# A nanobody against a Pelagibacterium SCP domain

The surface this nanobody covered was mostly loop, with short stretches of strand, and it presented exposed tyrosines, a patch of acidic side chains and open backbone. It belongs to an SCP domain-containing protein from Pelagibacterium. Every structure and binding outcome here came from prediction, and none was measured.

The target: MAPSGGGGLAPGLTARIDSPSSQMDRGAALSLVNAYRATRGTSALLADPALDAQAAQVASQYARSGTPPSVPQGARAMRLSAGYETFAETFSGWRNSPADADVLALSSARRAGLAVVYDQTSAYGTHWVLVLGE

The starting nanobody: QVQLQESGGGLVQAGGSLRLSCAASGRTSDIIAMGWFRQAPGKEREFVAAIRLSSGRTNYADSVKGRFTISRDNAKNTVYLQMNSLKPEDTAVYYCAALGPAPWPLRVAYWGQGTQVTVSS

A model of the two together, with the target as the first chain:
């Protein structure tokens, strides 16, 4: 089943990350997170290219090691996912975990970074990272 | 719960072939991917190969790419690992693994008991 968050999903949310050259639609992904935050009464997060770069570094480390990396210094929070081929799926996974869902709606967060790394030599394929900042 | 049953391990000479099988039973609807990990004595368990059950897309460790092929038979809830051009370094206990959506993040949710593969020089 497609993830919750409304009716028809933006194409970038259901596009598969299935090769090293696949690209996520960060704008669509952040809009989905912000739609959820609105249902929780928390303010929308702003895209932050520095946090995107941090998320990409974490995702690359995760892909290489196969183990979840630590939260980057200075980040308010981080969420990780591996194995799901679309952002819609990974968002649904976070939302269906109460602890992860609370982090998505963290009221002290103002900015976000997002990244995915696909690695054909990993058991998971995809490694998704959301970093939350002030 | 999901139960995984491996078969097909054994002793083989270097350059030879083996085919491992892993049958899943129980609540298999939650499984997204199945695959194989292996553990040699004194080493950490390492990824070998995995296949996504819905799409058939495969992933392989660099050390086995080109020599091993994972495949599936969804009607039987079974995956196979064809191991060709075997080397002594492939000697290990091979574990079937099922990856599911819970717990989060996606990770190995179920393990088989393992089957020994021994490659003699």
């Amino acid at each position: 089943m497609a993830p919750s968050g409304g009716g028809g999903l933006a194409p970038g949310l259901t596009a598969r990350i299935d090769s090293p050259s696949s690209q996520m639609d960060r704008g669509a992904a952040l809009s989905l997170v912000n739609a959820y935050r609105a249902t929780r009464g928390t303010s929308a997060l702003l895209a932050d290219p520095a946090l995107d770069a941090q998320a990409a570094q974490v995702a690359s480390q995760y892909a290489r090691s196969g183990t979840p990396p630590s939260v980057p210094q200075g980040a308010r929070a981080m969420r990780l996912s591996a194995g799901y081929e679309t952002f819609a799926e990974t968002f649904s996974g976070w939302r269906n975990s109460p602890a992860d869902a609370d982090v998505l709606a963290l009221s002290s967060a103002r900015r976000a970074g997002l990244a995915v790394v696909y690695d054909q030599t990993s058991a998971y394929g995809t490694h998704w990272v959301l970093v939350l900042g002030e | 719960q999901v139960q995984l049953q491996e078969s097909g391990g054994g002793l083989v000479q270097a350059g030879g072939s083996l085919r491992l099988s892993c049958a899943a039973s129980g609540r298999t609807s939650d499984i997204i991917a199945m695959g194989w990990f292996r553990q040699a004595p004194g080493k950490e368990r390492e990824f070998v190969a995995a296949i996504r059950l819905s799409s058939g897309r495969t992933n392989y460790a660099d050390s086995v790419k080109g020599r091993f092929t994972i495949s599936r038979d969804n009607a039987k809830n079974t995956v196979y690992l064809q191991m060709n051009s075997l080397k002594p370094e492939d000697t290990a206990v091979y574990y079937c693994a099922a990856l599911g959506p819970a717990p989060w993040p996606l990770r190995v949710a179920y393990w088989g008991q393992g089957t020994q593969v021994t490659v003699s020089s």

Numbering runs sequentially along each chain, without any antibody scheme. At the start, the binder's CDR2 faced target Asp18, Glu85, Tyr118 and Gln120, while CDR3 lay against target Ala82, Tyr84 and Tyr124. In the framework, binder Phe47 rested on target residues 121 to 123, and binder Tyr60 made a backbone hydrogen bond with target Gln120. Each candidate was built on the running best, initially this design.

## CDR2 and the acidic patch

We begin with R57N and N59Q. Binder Arg57 had formed salt bridges with target Asp18 and Glu85, while Asn59 hydrogen-bonded to target Tyr118 and the Gln120 backbone. Predicted binding strength for this variant seemed lower than for the running best. No dependable pose emerged. Asparagine cannot supply arginine's charge, and glutamine may have been too long for the existing hydrogen bonds.

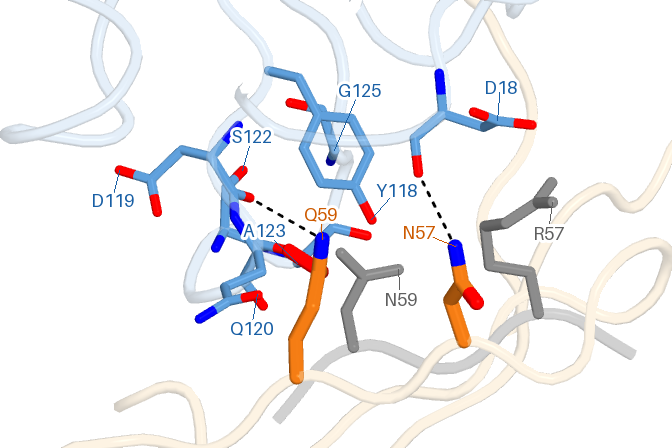
N59Q and R57N near target Asp18, Tyr118 and Gln120, with old side chains gray, new ones orange and target residues blue. In every panel, a dashed line is a polar contact in that particular model; the discussion ignores those that don't recur across predictions.

The second candidate paired R57M, at that same salt-bridging arginine, with G100D, at a CDR3 glycine with no steady target contact. Its predicted affinity trailed that of the running best, and its placement was uncertain. Methionine keeps much of arginine's length without the charge, so the missing salt bridges were a plausible cause.

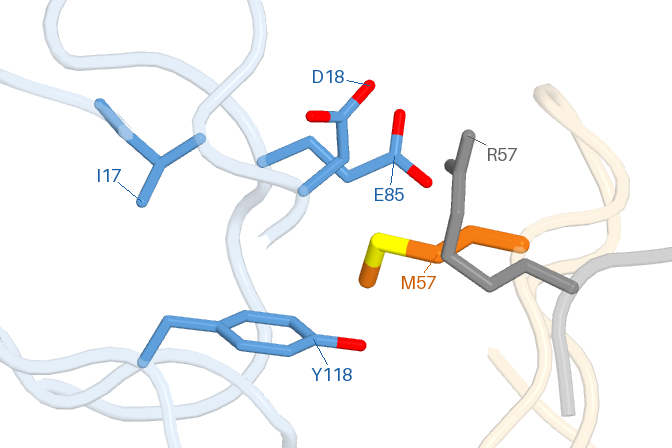
R57M beside target Asp18, Glu85 and Tyr118.

## The loops and the target's tyrosines

P101L and P105F replaced two CDR3 prolines: Pro101 had rested on target Tyr84, and Pro105 grazed target Tyr62. With these engineered in, the target was expected to find the binder a looser partner. The model settled on no clear arrangement. Proline restricts the backbone, and exchanging both for bulkier residues may have disturbed the loop's shape.

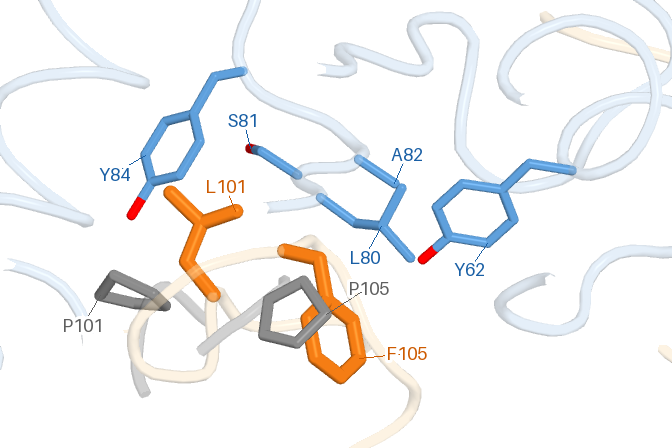
P105F and P101L with target Tyr62, Ala82 and Tyr84.

Next came N59D and R107K. Binder Asn59 had bonded to target Tyr118 and Gln120, whereas Arg107 only brushed target Tyr124. This sequence was predicted to bind the target more loosely, and it could not be placed reliably. Aspartate matches asparagine in size but lacks the amide's hydrogen-bond donor, which the target backbone may need.

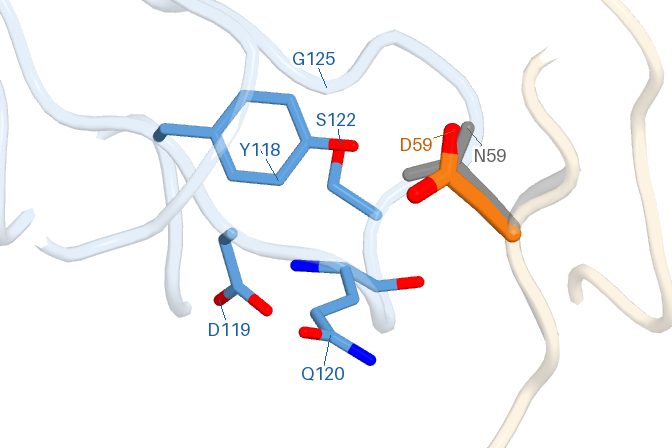
N59D, overlaid on the earlier pose, near target Tyr118 and Gln120.

L99Y and G100L enlarged adjacent binder residues, a leucine lying against target Tyr124 and the glycine without a steady partner. Modelled binding strength seemed lower than for the running best. The complex was poorly defined, and crowding near that target tyrosine was one possible reason.

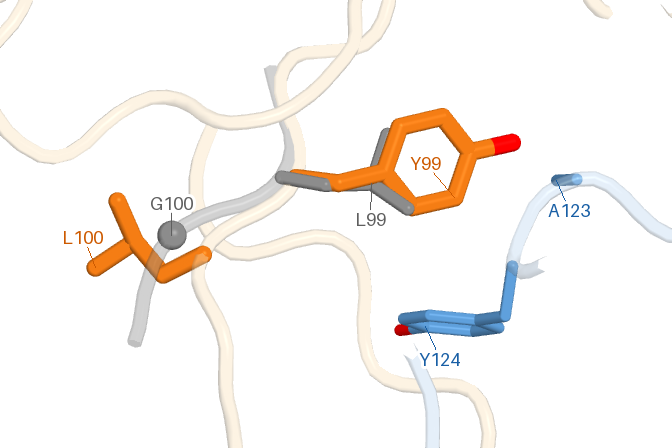
L99Y and G100L beside target Ala123 and Tyr124.

Another candidate combined N59H with P101L, altering the binder's links to target Tyr118 and Gln120 and its proline on target Tyr84. The computed affinity fell short of the running best's, with no trustworthy geometry. Histidine can hydrogen-bond, but its ring may not fit where the small amide did.

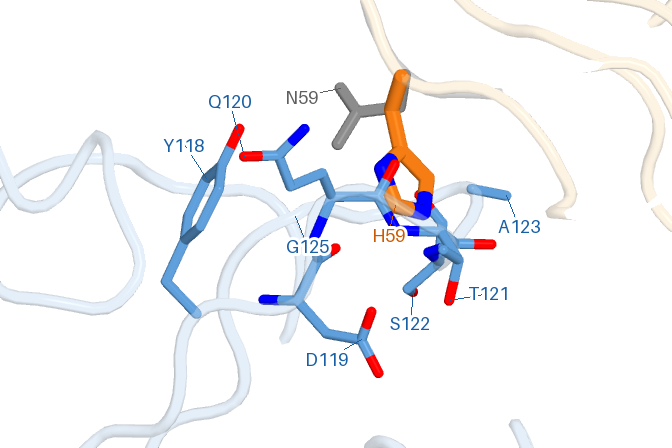
N59H, overlaid on the earlier pose, near target Tyr118, Gln120 and Ser122.

## Position 52 and the rim of the interface

Consider R52I with W104L. Binder Arg52 had formed a salt bridge with target Glu85 and a hydrogen bond to the Gly83 backbone, while Trp104 skimmed target Leu80 and Asp100. The target was predicted to find this variant a looser partner. Its orientation stayed unresolved. Isoleucine's side chain can make neither of arginine's polar interactions, a likely cost.

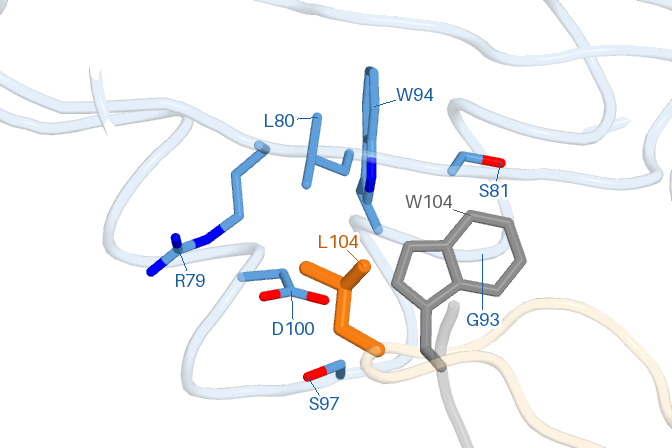
W104L, overlaid on the earlier pose, near target Leu80, Trp94 and Asp100.

R52D reversed the charge facing target Glu85, and L106A shortened a binder leucine that sat on target Ala82. The sequence containing them bound more loosely in the prediction, without a convincing pose. Repulsion between the two acids could account for that, as could the lost leucine packing.

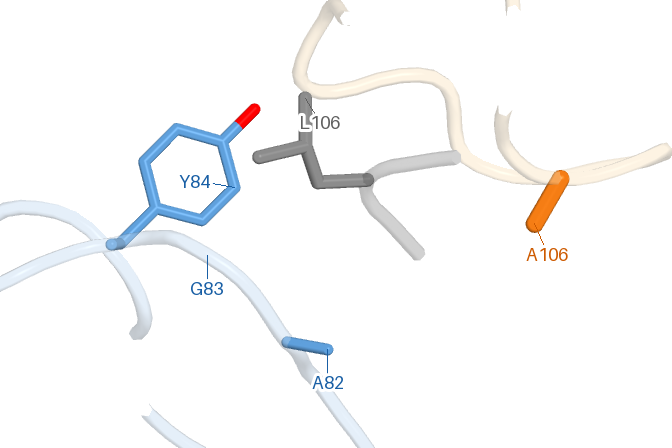
L106A, overlaid on the earlier pose, beside target Ala82, Gly83 and Tyr84.

I32G and V108L sat at the margins, where Ile32 of CDR1 lightly met target Tyr84 and Val108 of CDR3 lightly met target Tyr124. Predicted binding strength came out below the running best's. No firm placement was found, and such faint original contacts do not explain the result.

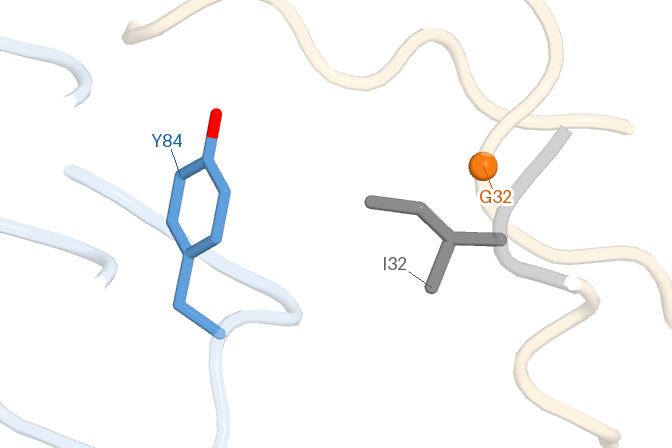
I32G near target Tyr84.

R57H and P101R changed the binder arginine bridging target Asp18 and Glu85 and the proline on target Tyr84. The expected affinity lagged behind that of the running best, and the binding mode was unclear. Histidine is shorter than arginine and mostly neutral, so it probably served the acidic patch poorly.

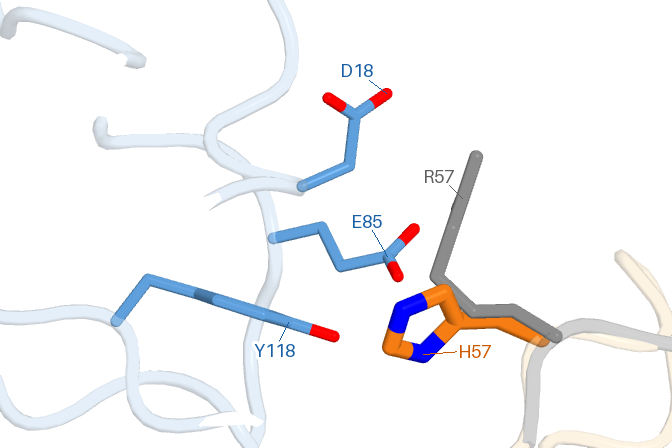
R57H, overlaid on the earlier pose, facing target Asp18 and Glu85.

## The CDR3 tip and its CDR2 neighbours

W104S removed the binder tryptophan that skimmed target Leu80 and Asp100, while R107W introduced one where arginine had brushed target Tyr124. So altered, the binder was predicted to make a looser partner. The model gave no reliable complex, and the light contacts involved offered little explanation.

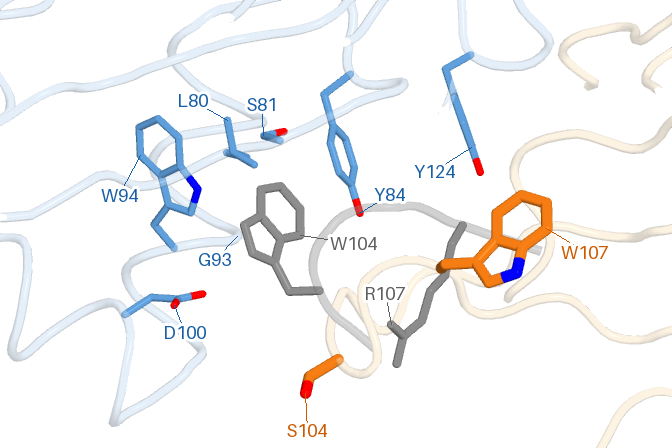
W104S and R107W, overlaid on the earlier pose, with target Leu80, Asp100 and Tyr124.

Then came R52L and P101E, at the binder arginine bonded to target Gly83 and Glu85 and the proline on target Tyr84. This sequence was computed to bind more loosely, and its position remained in doubt. Together the mutations removed a positive charge and added a negative one, probably a poor match near target Glu85.

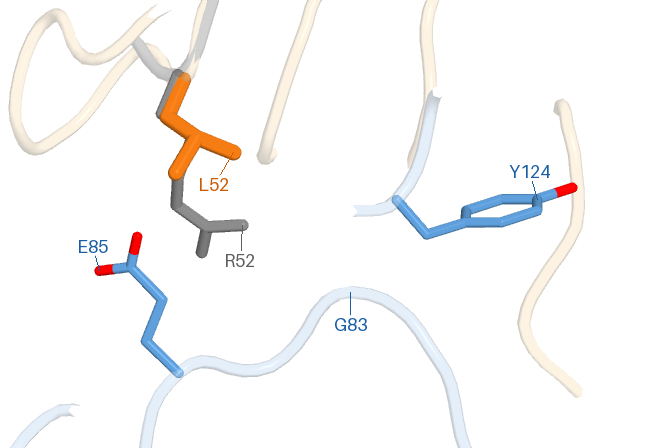
R52L, overlaid on the earlier pose, near target Gly83, Glu85 and Tyr124.

R52K and W104D revisited that arginine and the binder tryptophan at the edge of target Leu80 and Asp100. Predicted binding strength seemed far higher than for the running best, and both mutations were carried forward. Binder Lys52 lay against target Gly83 and hydrogen-bonded to the Tyr124 backbone, while Asp104 had no steady partner. Unlike isoleucine, aspartate or leucine, lysine preserved a positive charge and a hydrogen-bond donor at position 52. That may have mattered, but the contacts did not explain so large a gain, and neither mutation was tested alone.

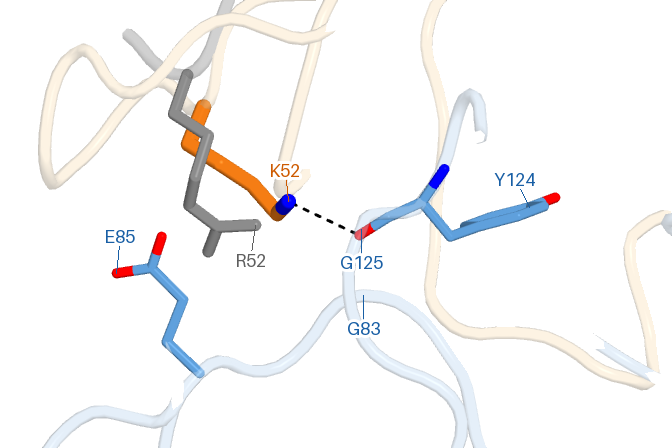
R52K among target Gly83, Glu85 and Tyr124.

On this new running best came P101W and A102E. Binder Pro101 had rested on target Tyr84, and Ala102 touched target Ala82 and Tyr124, sharing a backbone hydrogen bond with Ala82. The predicted affinity trailed the running best's by a wide margin. Binder Trp101 now met target Gly93, and Glu102 merely grazed target Tyr84. The larger side chains apparently kept this segment from lying close to the target's backbone.

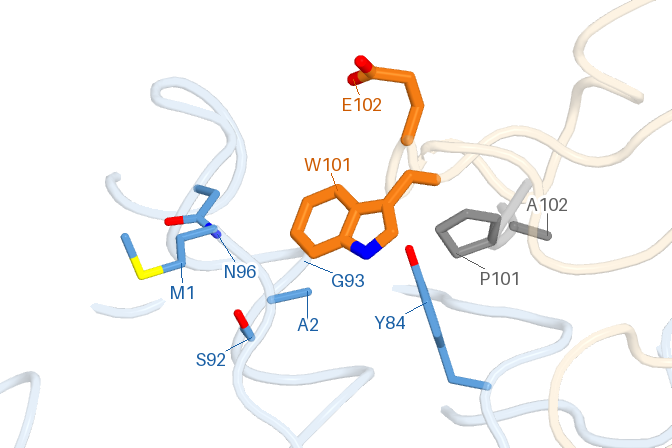
P101W and A102E near target Tyr84 and Gly93, with the old binder overlaid on the new pose.

G100E and P105G changed two binder residues that, in the running best, made only glancing contact with target Tyr124. The target was predicted to find this variant a far tighter partner, and it became the running best, now carrying four mutations.

The pose shifted. Binder Glu100 had no steady contact, but the backbones of Gly105 and Asp104 hydrogen-bonded to target Ser81. The backbone of binder Ala102 bonded to target Tyr84, and Pro103 settled against target Ser97. In exchange, binder Ile32 and Lys52 stopped packing against target Gly83, and Ser55 lost a hydrogen bond to target Glu85. Glycine's flexibility, which neither proline nor phenylalanine offers, may have let CDR3 align with the target strand, although Glu100 could also have shaped the loop.

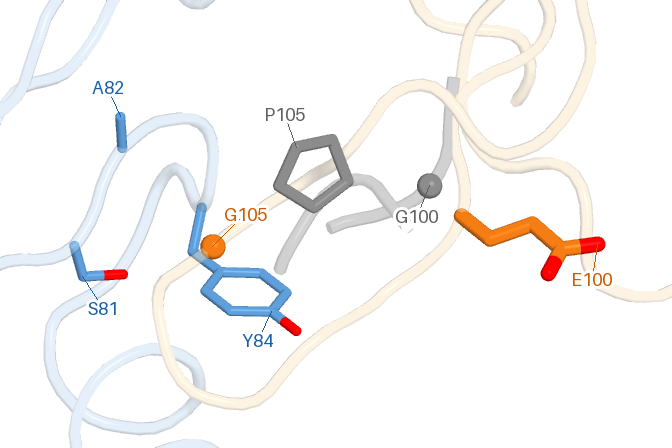
P105G and G100E near target Ser81, Ala82 and Tyr84, with the old binder overlaid on the new pose.

## Along the target's Ser81 to Tyr84 stretch

S54R replaced a CDR2 serine with no steady partner, and P103M replaced the binder proline on target Ser97. This sequence was predicted to bind far more loosely than the running best. Binder Arg54 formed a salt bridge with target Glu89, and Met103 touched target Ser81, Tyr84, Gly93 and Trp94. But the pose moved, breaking the salt bridge that binder Lys52 had by then formed with target Glu85, along with the backbone bonds from binder Ala102 to target Tyr84 and from binder Asp104 to target Ser81. The new contacts seemingly did not repay those losses.

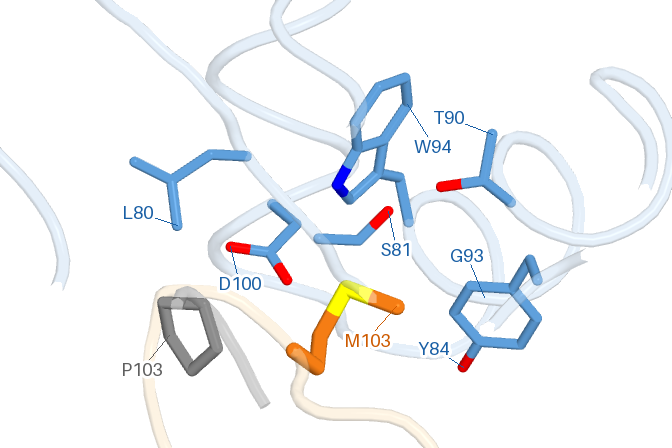
P103M among target Ser81, Tyr84, Gly93 and Trp94, with the old binder overlaid on the new pose.

N59F and L106R acted on both loops. Binder Asn59 still bonded to target Tyr118 and Gln120, while Leu106 lay on target Gly83 and Tyr84 and paired its backbone with target Ala82. Modelled binding strength seemed far lower than for the running best. In a displaced pose, binder Arg106 hydrogen-bonded to target Tyr62, Ala63 and His127. Binder Phe59 took over target residues 121 to 123, which framework Phe47 no longer touched. Phenylalanine cannot make asparagine's side-chain hydrogen bonds, which probably helped hold the original orientation.

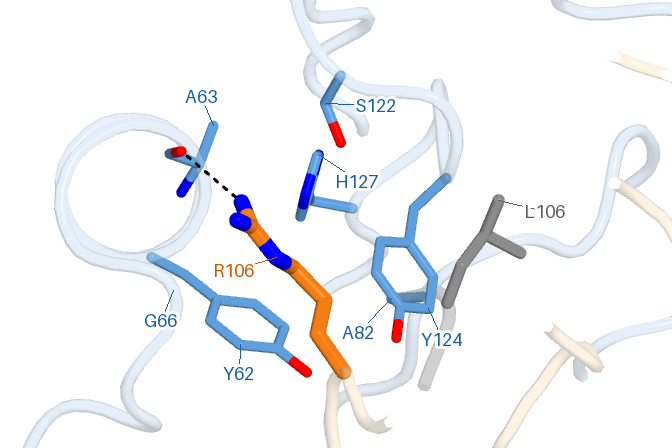
L106R near target Tyr62, Ala63 and His127, with the old binder overlaid on the new pose.

S54R and L106R were also tried together, changing the unengaged binder serine and the leucine on target Gly83 and Tyr84. The computed affinity fell far below the running best's, and no credible pose remained. A long, charged residue at position 106 may suit that flat patch poorly, though Arg54 could share the blame.

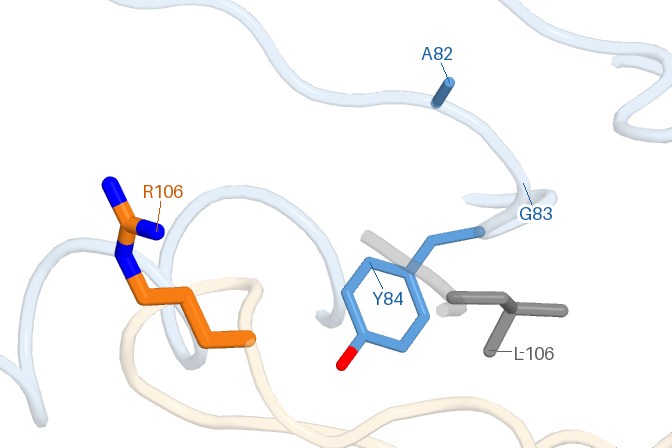
L106R, overlaid on the earlier pose, beside target Ala82, Gly83 and Tyr84.

## The whole interface

The best design overall carried R52K, G100E, W104D and P105G. It was predicted to bind far more strongly than the start, with a confidently modelled interface.

Its sequence: QVQLQESGGGLVQAGGSLRLSCAASGRTSDIIAMGWFRQAPGKEREFVAAIKLSSGRTNYADSVKGRFTISRDNAKNTVYLQMNSLKPEDTAVYYCAALEPAPDGLRVAYWGQGTQVTVSS

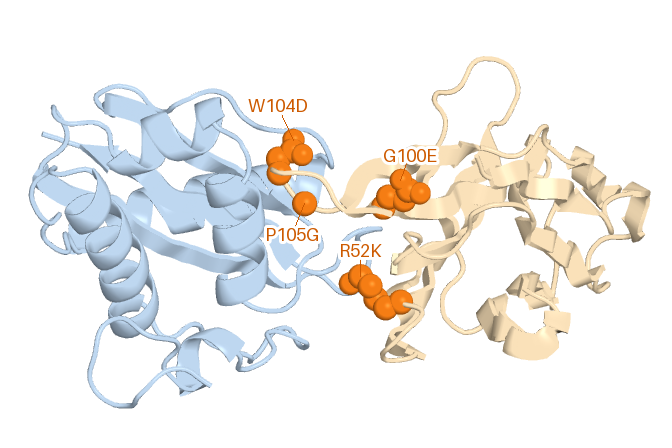
The final complex, with the target pale blue, the binder pale orange and side chains that differ from the start as orange spheres.

So what does this target want? Mutations always came in pairs, so preferences at single positions remain inferences. In CDR2, the predictions favored positive charge toward the acidic patch: Arg57 against target Asp18 and Glu85, and Lys52 against target Glu85 and the Gly83 backbone. They favored the small amide of Asn59 for target Tyr118 and Gln120, with framework Phe47 and Tyr60 keeping their hold on that same target loop.

In CDR3, they favored a backbone able to hydrogen-bond along target Ser81, Ala82 and Tyr84, with small Ala102 and flexible Gly105. Compact nonpolar side chains supplied the packing: Leu99 on target Tyr124, Pro101 on target Tyr84, Pro103 on target Ser97, and Leu106 on target Gly83 and Tyr84. Binder Glu100 and Asp104 belonged to the favored design, but neither showed a steady side-chain partner.

The predictions argued against losing the positive charge at binder position 52 or 57, replacing Asn59, Pro101 or Leu106, and adding bulk at 102 or 103. New side-chain contacts were a poor trade when they came at the cost of the existing hydrogen bonds and salt bridges.